Biochemist: The target is ribonuclease P protein component 2 from the DPANN group.

Target sequence: MLSSSLREKRHYLALELLSEASLSQDQARNALQSAVKDFLGSAEAGTAGMQIIELKPLKEKGGKKYGLFVMRGILSINRKKVLKTRAALSLISEIGGKKASCTVLGVSGTLRALREKFLK

Starting nanobody, numbered sequentially along the chain: QVQLQESGGGLVQPGGSLRLSCAASGSVYGIYQEGWYRQPPGKQREWVATITRNGRPFYADSVKGRFAISRDNAKNTVYLQMNDLKPEDTAVYYCNAQTYSGESWGQGTQVTVSS

Computed backbone of the complex, before any changes:
Amino acid sequence: MLSSSLREKRHYLALELLSEASLSQDQARNALQSAVKDFLGSAEAGTAGMQIIELKPLKEKGGKKYGLFVMRGILSINRKKVLKTRAALSLISEIGGKKASCTVLGVSGTLRALREKFLK
Amino acid sequence: QVQLQESGGGLVQPGGSLRLSCAASGSVYGIYQEGWYRQPPGKQREWVATITRNGRPFYADSVKGRFAISRDNAKNTVYLQMNDLKPEDTAVYYCNAQTYSGESWGQGTQVTVSS
């Protein structure tokens, strides 16, 4: 039996969602999950093991920056799927029928480093 | 650090057009988002338009359909095409760039829409 440490080579992605409309947690989560599943397909998405660690609106101005709704978040994923995940997220163009975009701010092997470098 | 230089401002009649340019230099690799803001006389600075690294544009409601933001990656330059200009578009226009380490701002370029 393989130890869990051998099965869990994870990288963490810091991301920023921009949207013309306010997003609920469920809308944002579903958009991220669907984008990755649609790009990878059901089988590969299952082995990628994507987890949304956190997803929060930017506190400044009630989640708005630039007059847009802004959320920041962290995804955990199999490190071998990072590039495909970045590609999948880049294809997000709308959420809930409103214009949106996702930018990966950075990638790290640990949550601590990710937060300190990209999510201050 | 990133340095930003705006150009293209000036005096134009209502209904006219201008194109603003924002040339970026220095550590441009880290820029993940650029945009335009403006400060009308006696008012606070307000957002006008944003373009993401993927080239996806966003606009304030007051300028949608009249303004267009674009980027030339080879020249590290962002443009704001302003059409059907109105007196309320009179402002100092500022270019902004977002990097992993913070924001950079240009010095501003004056746009005056007047008869």

Structural biologist: Every structure and outcome here is computed, and none is measured.

Biochemist: The first round changes the binder's P57->T in CDR2, where the proline's backbone hydrogen-bonds to target K99. Does that weaken or strengthen the association?

Structural biologist: It strengthens it in the prediction, so this becomes the running best. T57 keeps the same backbone bond. The contacts don't explain the gain, though threonine may let the backbone settle more comfortably.

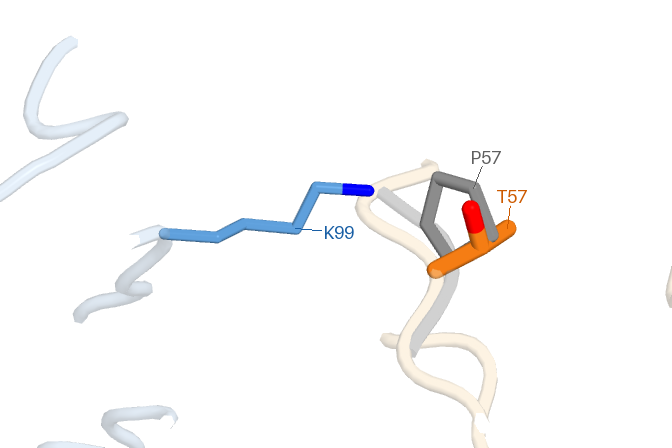
P57->T beside target K99, with the old side chain gray, the new one orange and target residues blue. Only one of the repeated predictions is pictured each time, with dashes for its possible hydrogen bonds; only those that persist from model to model count as bonds in the text.

Biochemist: Next door, binder F58 lies against target L18, E20, L68, K99, A100 and S101. Should F58->A be avoided?

Structural biologist: Yes, predicted binding drops sharply. The nanobody docks differently, with A58 against target S90 and L91. A methyl group probably cannot fill the space the ring occupied.

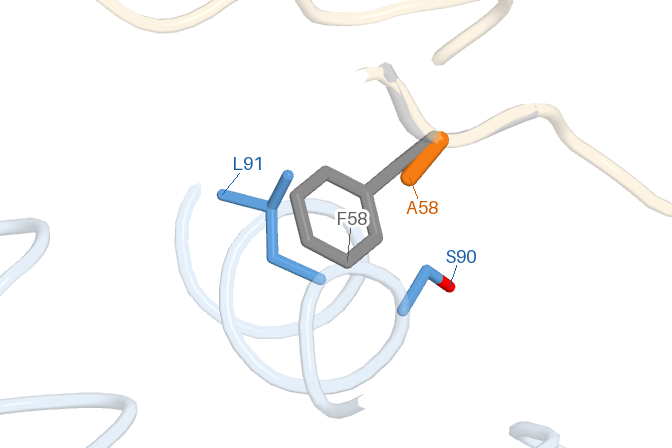
F58->A, with target S90 and L91.

Biochemist: In CDR3, binder E103 forms a salt bridge with target K65. Verdict on E103->P?

Structural biologist: Strongly detrimental, as modelled. No reliable binding arrangement emerges. Proline removes the charge and constrains the backbone, and either could be responsible.

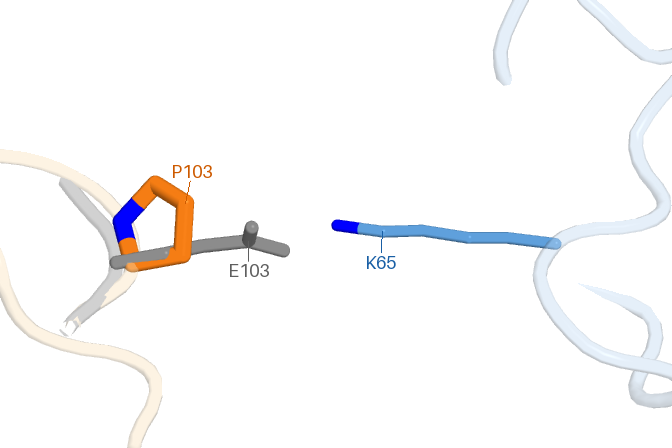
E103->P, with target K65.

Biochemist: Take F58->M, replacing the binder ring that rests on target L18, L68 and their neighbours. Is it correct to say this outperforms the running best?

Structural biologist: No, it is predicted to underperform badly, and its placement is uncertain. Methionine is hydrophobic but flexible, which suggests the patch needs a broad, rigid surface.

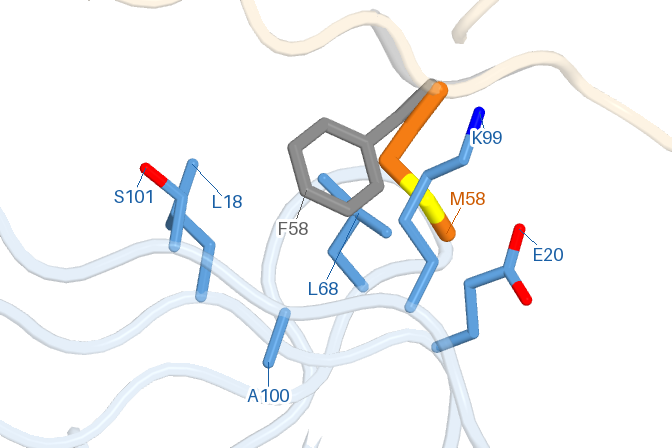
F58->M, with target L18, E20, L68 and K99 to S101.

Biochemist: Now Y32->H, N54->L and F58->L together. Binder Y32, in CDR1, hydrogen-bonds to target R72 and touches T103 and L105. Binder N54, in CDR2, bonds to the backbone of target C102, and F58 covers the L18 patch. Weaker or stronger?

Structural biologist: Much weaker, by prediction, with no convincing docking. Leucine at 54 cannot make that side-chain bond and leucine at 58 lacks the ring, but the blame cannot be divided among the changes.

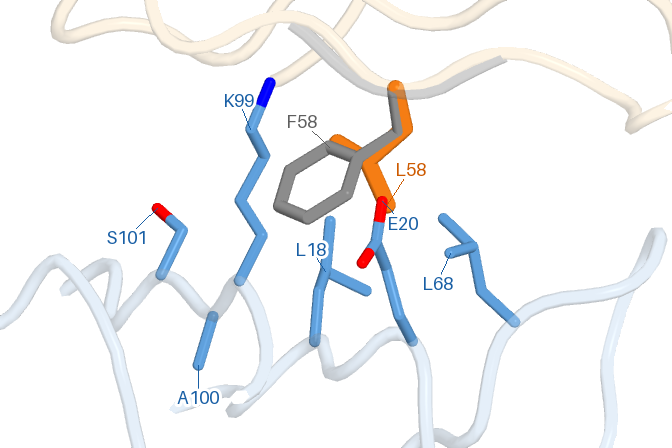
F58->L, with target L18, E20, L68 and K99 to S101.

Biochemist: Should F58->N be avoided? It puts an amide where the binder's ring meets target L18 and L68.

Structural biologist: Yes, computed binding falls steeply, and the complex is again poorly defined. A small polar group is probably a poor partner for those leucines.

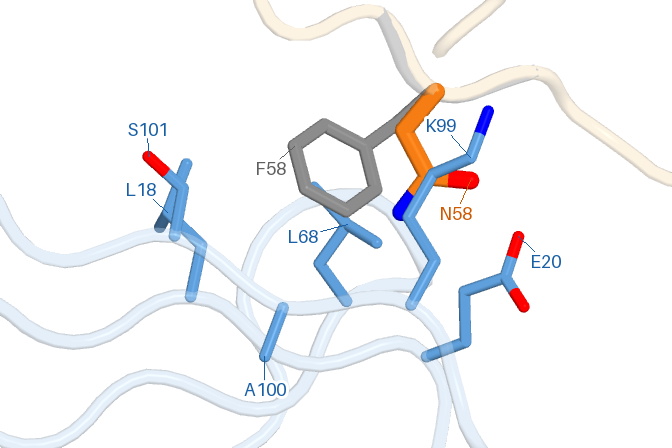
F58->N, with target L18, E20, L68 and K99 to S101.

Biochemist: The next round combines T50->N, N54->T and S101->V. Binder T50, in CDR2, grazes target L18 and L68, and N54 bonds to the target's C102 backbone. The binder's own S101, in CDR3, just reaches target K120. Verdict?

Structural biologist: Highly detrimental in the prediction. The binder shifts: N50 brushes target Y66 and L68, T54 rests on S90, and V101 has no consistent partner. Binder Y37 also leaves target Y66, and binder R53 loses its bond to the V104 backbone. Lost backbone bonds may contribute, but no change is isolated.

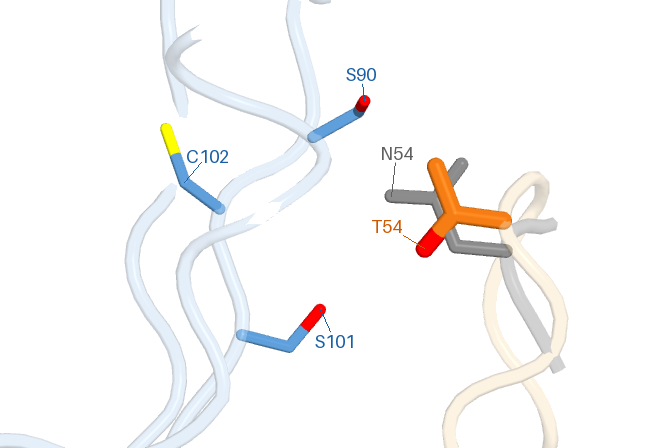
N54->T, with target S90, S101 and C102.

Biochemist: Binder T52, in CDR2, makes only light contact with target L18 and S101. Does T52->Y outperform the running best?

Structural biologist: No, it is expected to bind far less well, and no dependable complex appears. There may simply be no room for tyrosine, since light contact need not mean empty space.

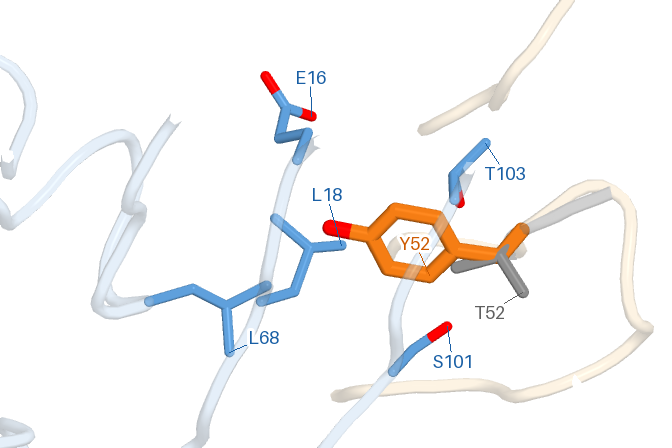
T52->Y, with target E16, L18, L68, S101 and T103.

Biochemist: Now Q33->L, R56->T and Q98->V. Binder Q33, in CDR1, skims target E16 and L18. Binder R56, in CDR2, bonds to the target backbone at S90, L91 and I92 and touches S93 and S101. Binder Q98, in CDR3, skims target K65 and Y66. Do these weaken or strengthen the association?

Structural biologist: They strengthen it in the model, and all three enter the running best. L33 packs against target L18, T56 touches target S101, and V98 has no stable contact. Binder Y32 gains packing and a hydrogen bond with target E16. Better hydrophobic contact may outweigh the lost arginine bonds, though the credit belongs to the set.

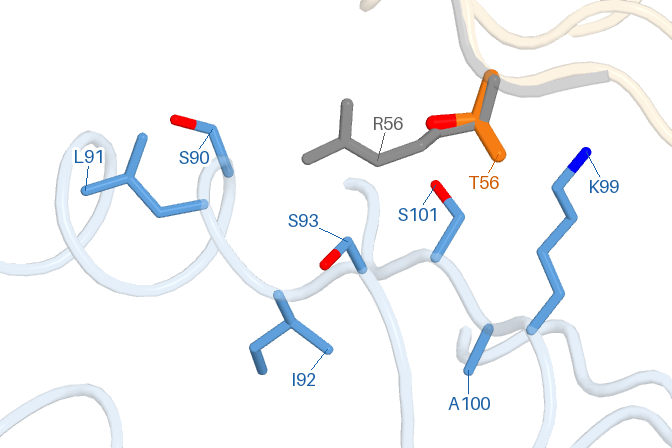
R56->T, with target S90 to S93 and K99 to S101.

Biochemist: Consider Y32->S, L33->E and E103->S. Binder Y32 bonds to target E16 and R72 and lies against T103 and L105. Binder L33 meets target L18, and E103 pairs with target K65. Should this combination be avoided?

Structural biologist: Yes, modelled binding drops a long way. S32 hardly reaches target T103 and L105, and S103 loses the salt bridge. E33 pairs with target K65 but sits near the like-charged E16. Binder R53 and Y100 also lose contacts with target V104 and K117, respectively. Lost packing and repulsion are both plausible causes.

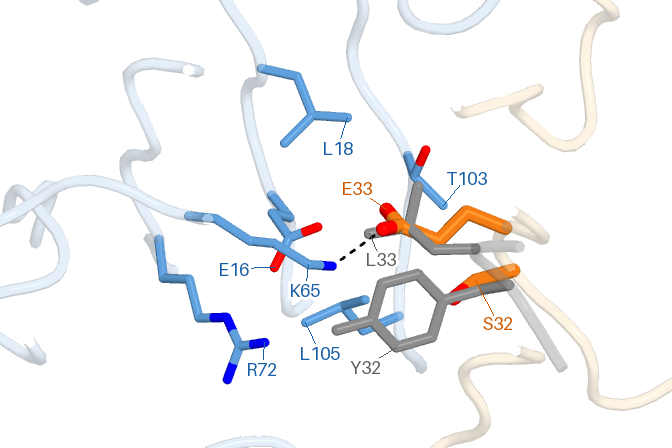
Y32->S and L33->E, with target E16, L18, K65, R72, T103 and L105.

Biochemist: Verdict on F58->W, where the binder's phenylalanine spans target L18, E20, L68 and K99 to S101?

Structural biologist: Predicted to be beneficial, and it joins the running best. W58 keeps those contacts and adds a hydrogen bond to the target's K99 backbone. Binder T50 now bonds to the Y66 backbone and packs against L68, while binder W47 leaves L68. Binder R53 loses its bond to target V104 but also escapes the like-charged R86. Tryptophan probably suits the site because it offers both an aromatic face and an NH donor.

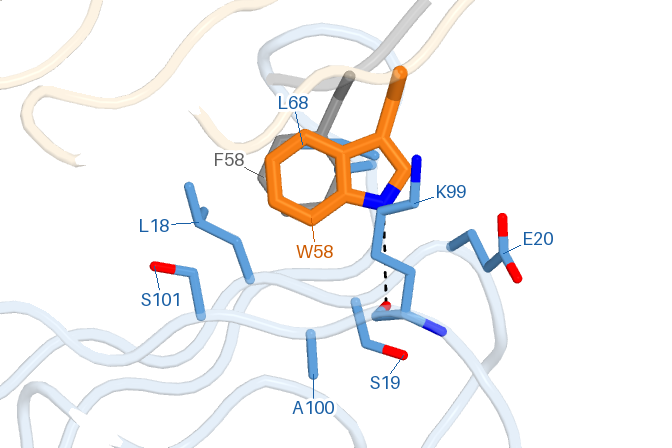
F58->W, with target L18 to E20, L68 and K99 to S101.

Biochemist: Binder Y32 now bonds to target E16 and lies against E16, T103 and L105. Is it correct to say Y32->H alone outperforms the running best?

Structural biologist: No, the prediction puts it far behind. H32 keeps the E16 bond and the L105 contact but loses the other packing. Binder T50 and W58 lose their bonds to the target backbone, despite small contact gains elsewhere. Tyrosine's larger ring may help seat the whole interface.

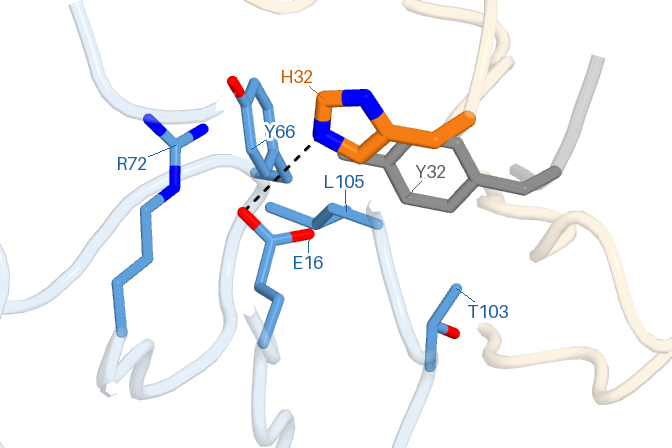
Y32->H, with target E16, Y66, R72, T103 and L105.

Biochemist: Binder S101 has no lasting contact with the target. Does S101->T weaken or strengthen the association?

Structural biologist: Neither, as computed, so serine stays. Threonine finds no partner either, which probably explains the indifference.

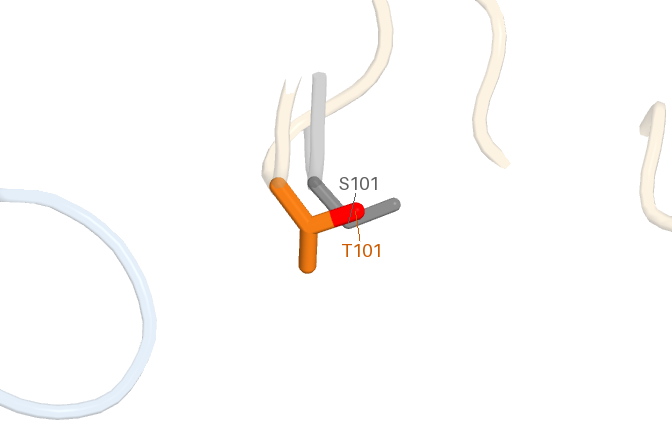
S101->T, with no target residue near enough to draw.

Biochemist: Next are N54->Q, W58->F and E103->S. Binder N54 now only brushes target S90, W58 covers its patch and bonds to the target's K99 backbone, and E103 pairs with target K65. Should these be avoided?

Structural biologist: As a set, yes: predicted binding drops. Q54 bonds to the target's C102 backbone, and binder K64 pairs with target E20. However, F58 keeps the packing without the hydrogen bond, S103 has no salt bridge, and binder T50 loses its hold on target Y66 and L68. Those losses seem to outweigh the gains.

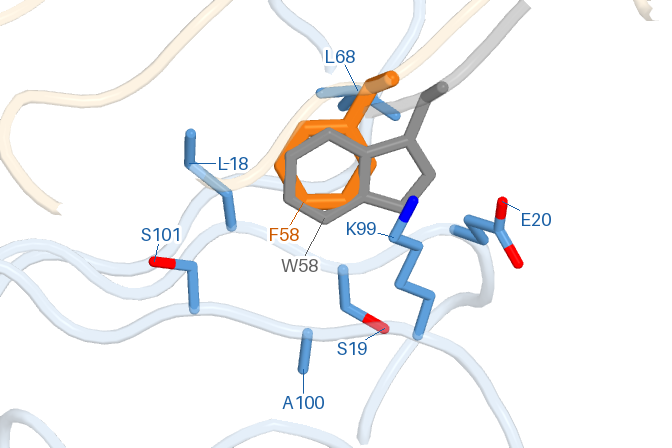
W58->F, with target L18 to E20, L68 and K99 to S101.

Biochemist: And the verdict on N54->Q alone, starting from that same faint contact with target S90?

Structural biologist: Beneficial in the model, making it the running best. Q54 bonds to the target's C102 backbone, as asparagine did in earlier designs. The extra methylene probably restores the reach. This also suggests the previous round's loss comes from W58->F, E103->S or both.

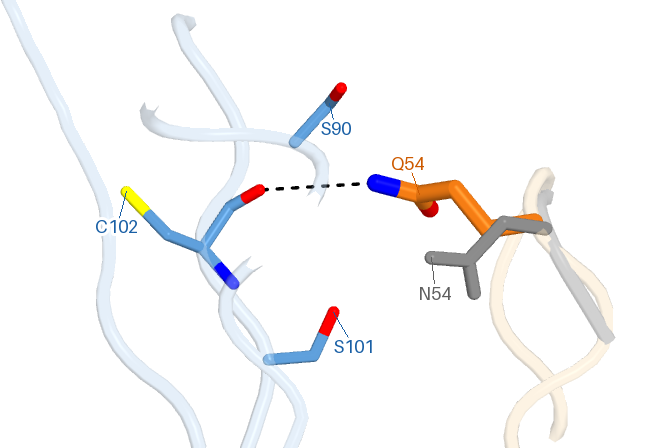
N54->Q, with target S90, S101 and C102.

Biochemist: Binder W58 packs across the target's L18 patch, including E20, and bonds to the K99 backbone. Does W58->K outperform the running best?

Structural biologist: No, it is predicted to fall far short. The binder shifts, and K58 touches only target L68, forming no salt bridge with E20. Binder Q54 and T57 lose their bonds to the target backbone, while Y32 and T50 find new contacts. The ring apparently holds CDR2 in place.

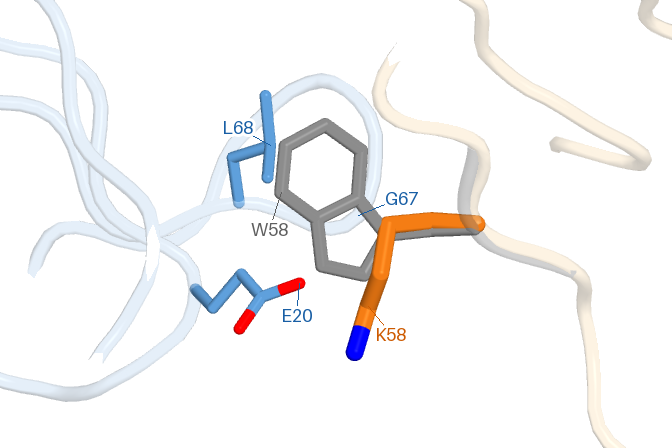
W58->K, with target E20, G67 and L68.

Biochemist: Which design is best overall?

Structural biologist: The one carrying Q33->L, N54->Q, R56->T, P57->T, F58->W and Q98->V. It is predicted to bind far better than the start, with a confidently modelled interface.

Final sequence: QVQLQESGGGLVQPGGSLRLSCAASGSVYGIYLEGWYRQPPGKQREWVATITRQGTTWYADSVKGRFAISRDNAKNTVYLQMNDLKPEDTAVYYCNAVTYSGESWGQGTQVTVSS

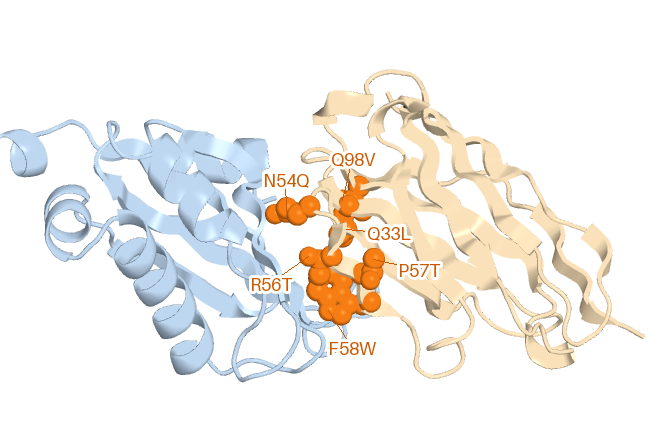
The final complex, with the target pale blue, the binder pale orange and the changed side chains as orange spheres.

Biochemist: So what does this target want from a binder?

Structural biologist: Above all, the predictions favor an aromatic ring at binder position 58, covering target L18, L68 and K99 to S101. Tryptophan does best and phenylalanine works, while alanine, methionine, asparagine and lysine fare badly. They also favor tyrosine at 32, against target E16, T103 and L105, where even histidine is a poor substitute.

Around those rings, the favored design hydrogen-bonds to the target's backbone: Q54 to C102, the T57 main chain to K99, and W47 and T50 to Y66. Binder E103 supplies an acid for target K65. Binder L33, T56 and V98 end up against target L18, K99 and Y66, respectively, but are supported only as a group.

The predictions argue against a bulky ring at 52, proline at 103 and, less certainly, an acid at 33 beside target E16. At binder 101, serine and threonine serve about equally well.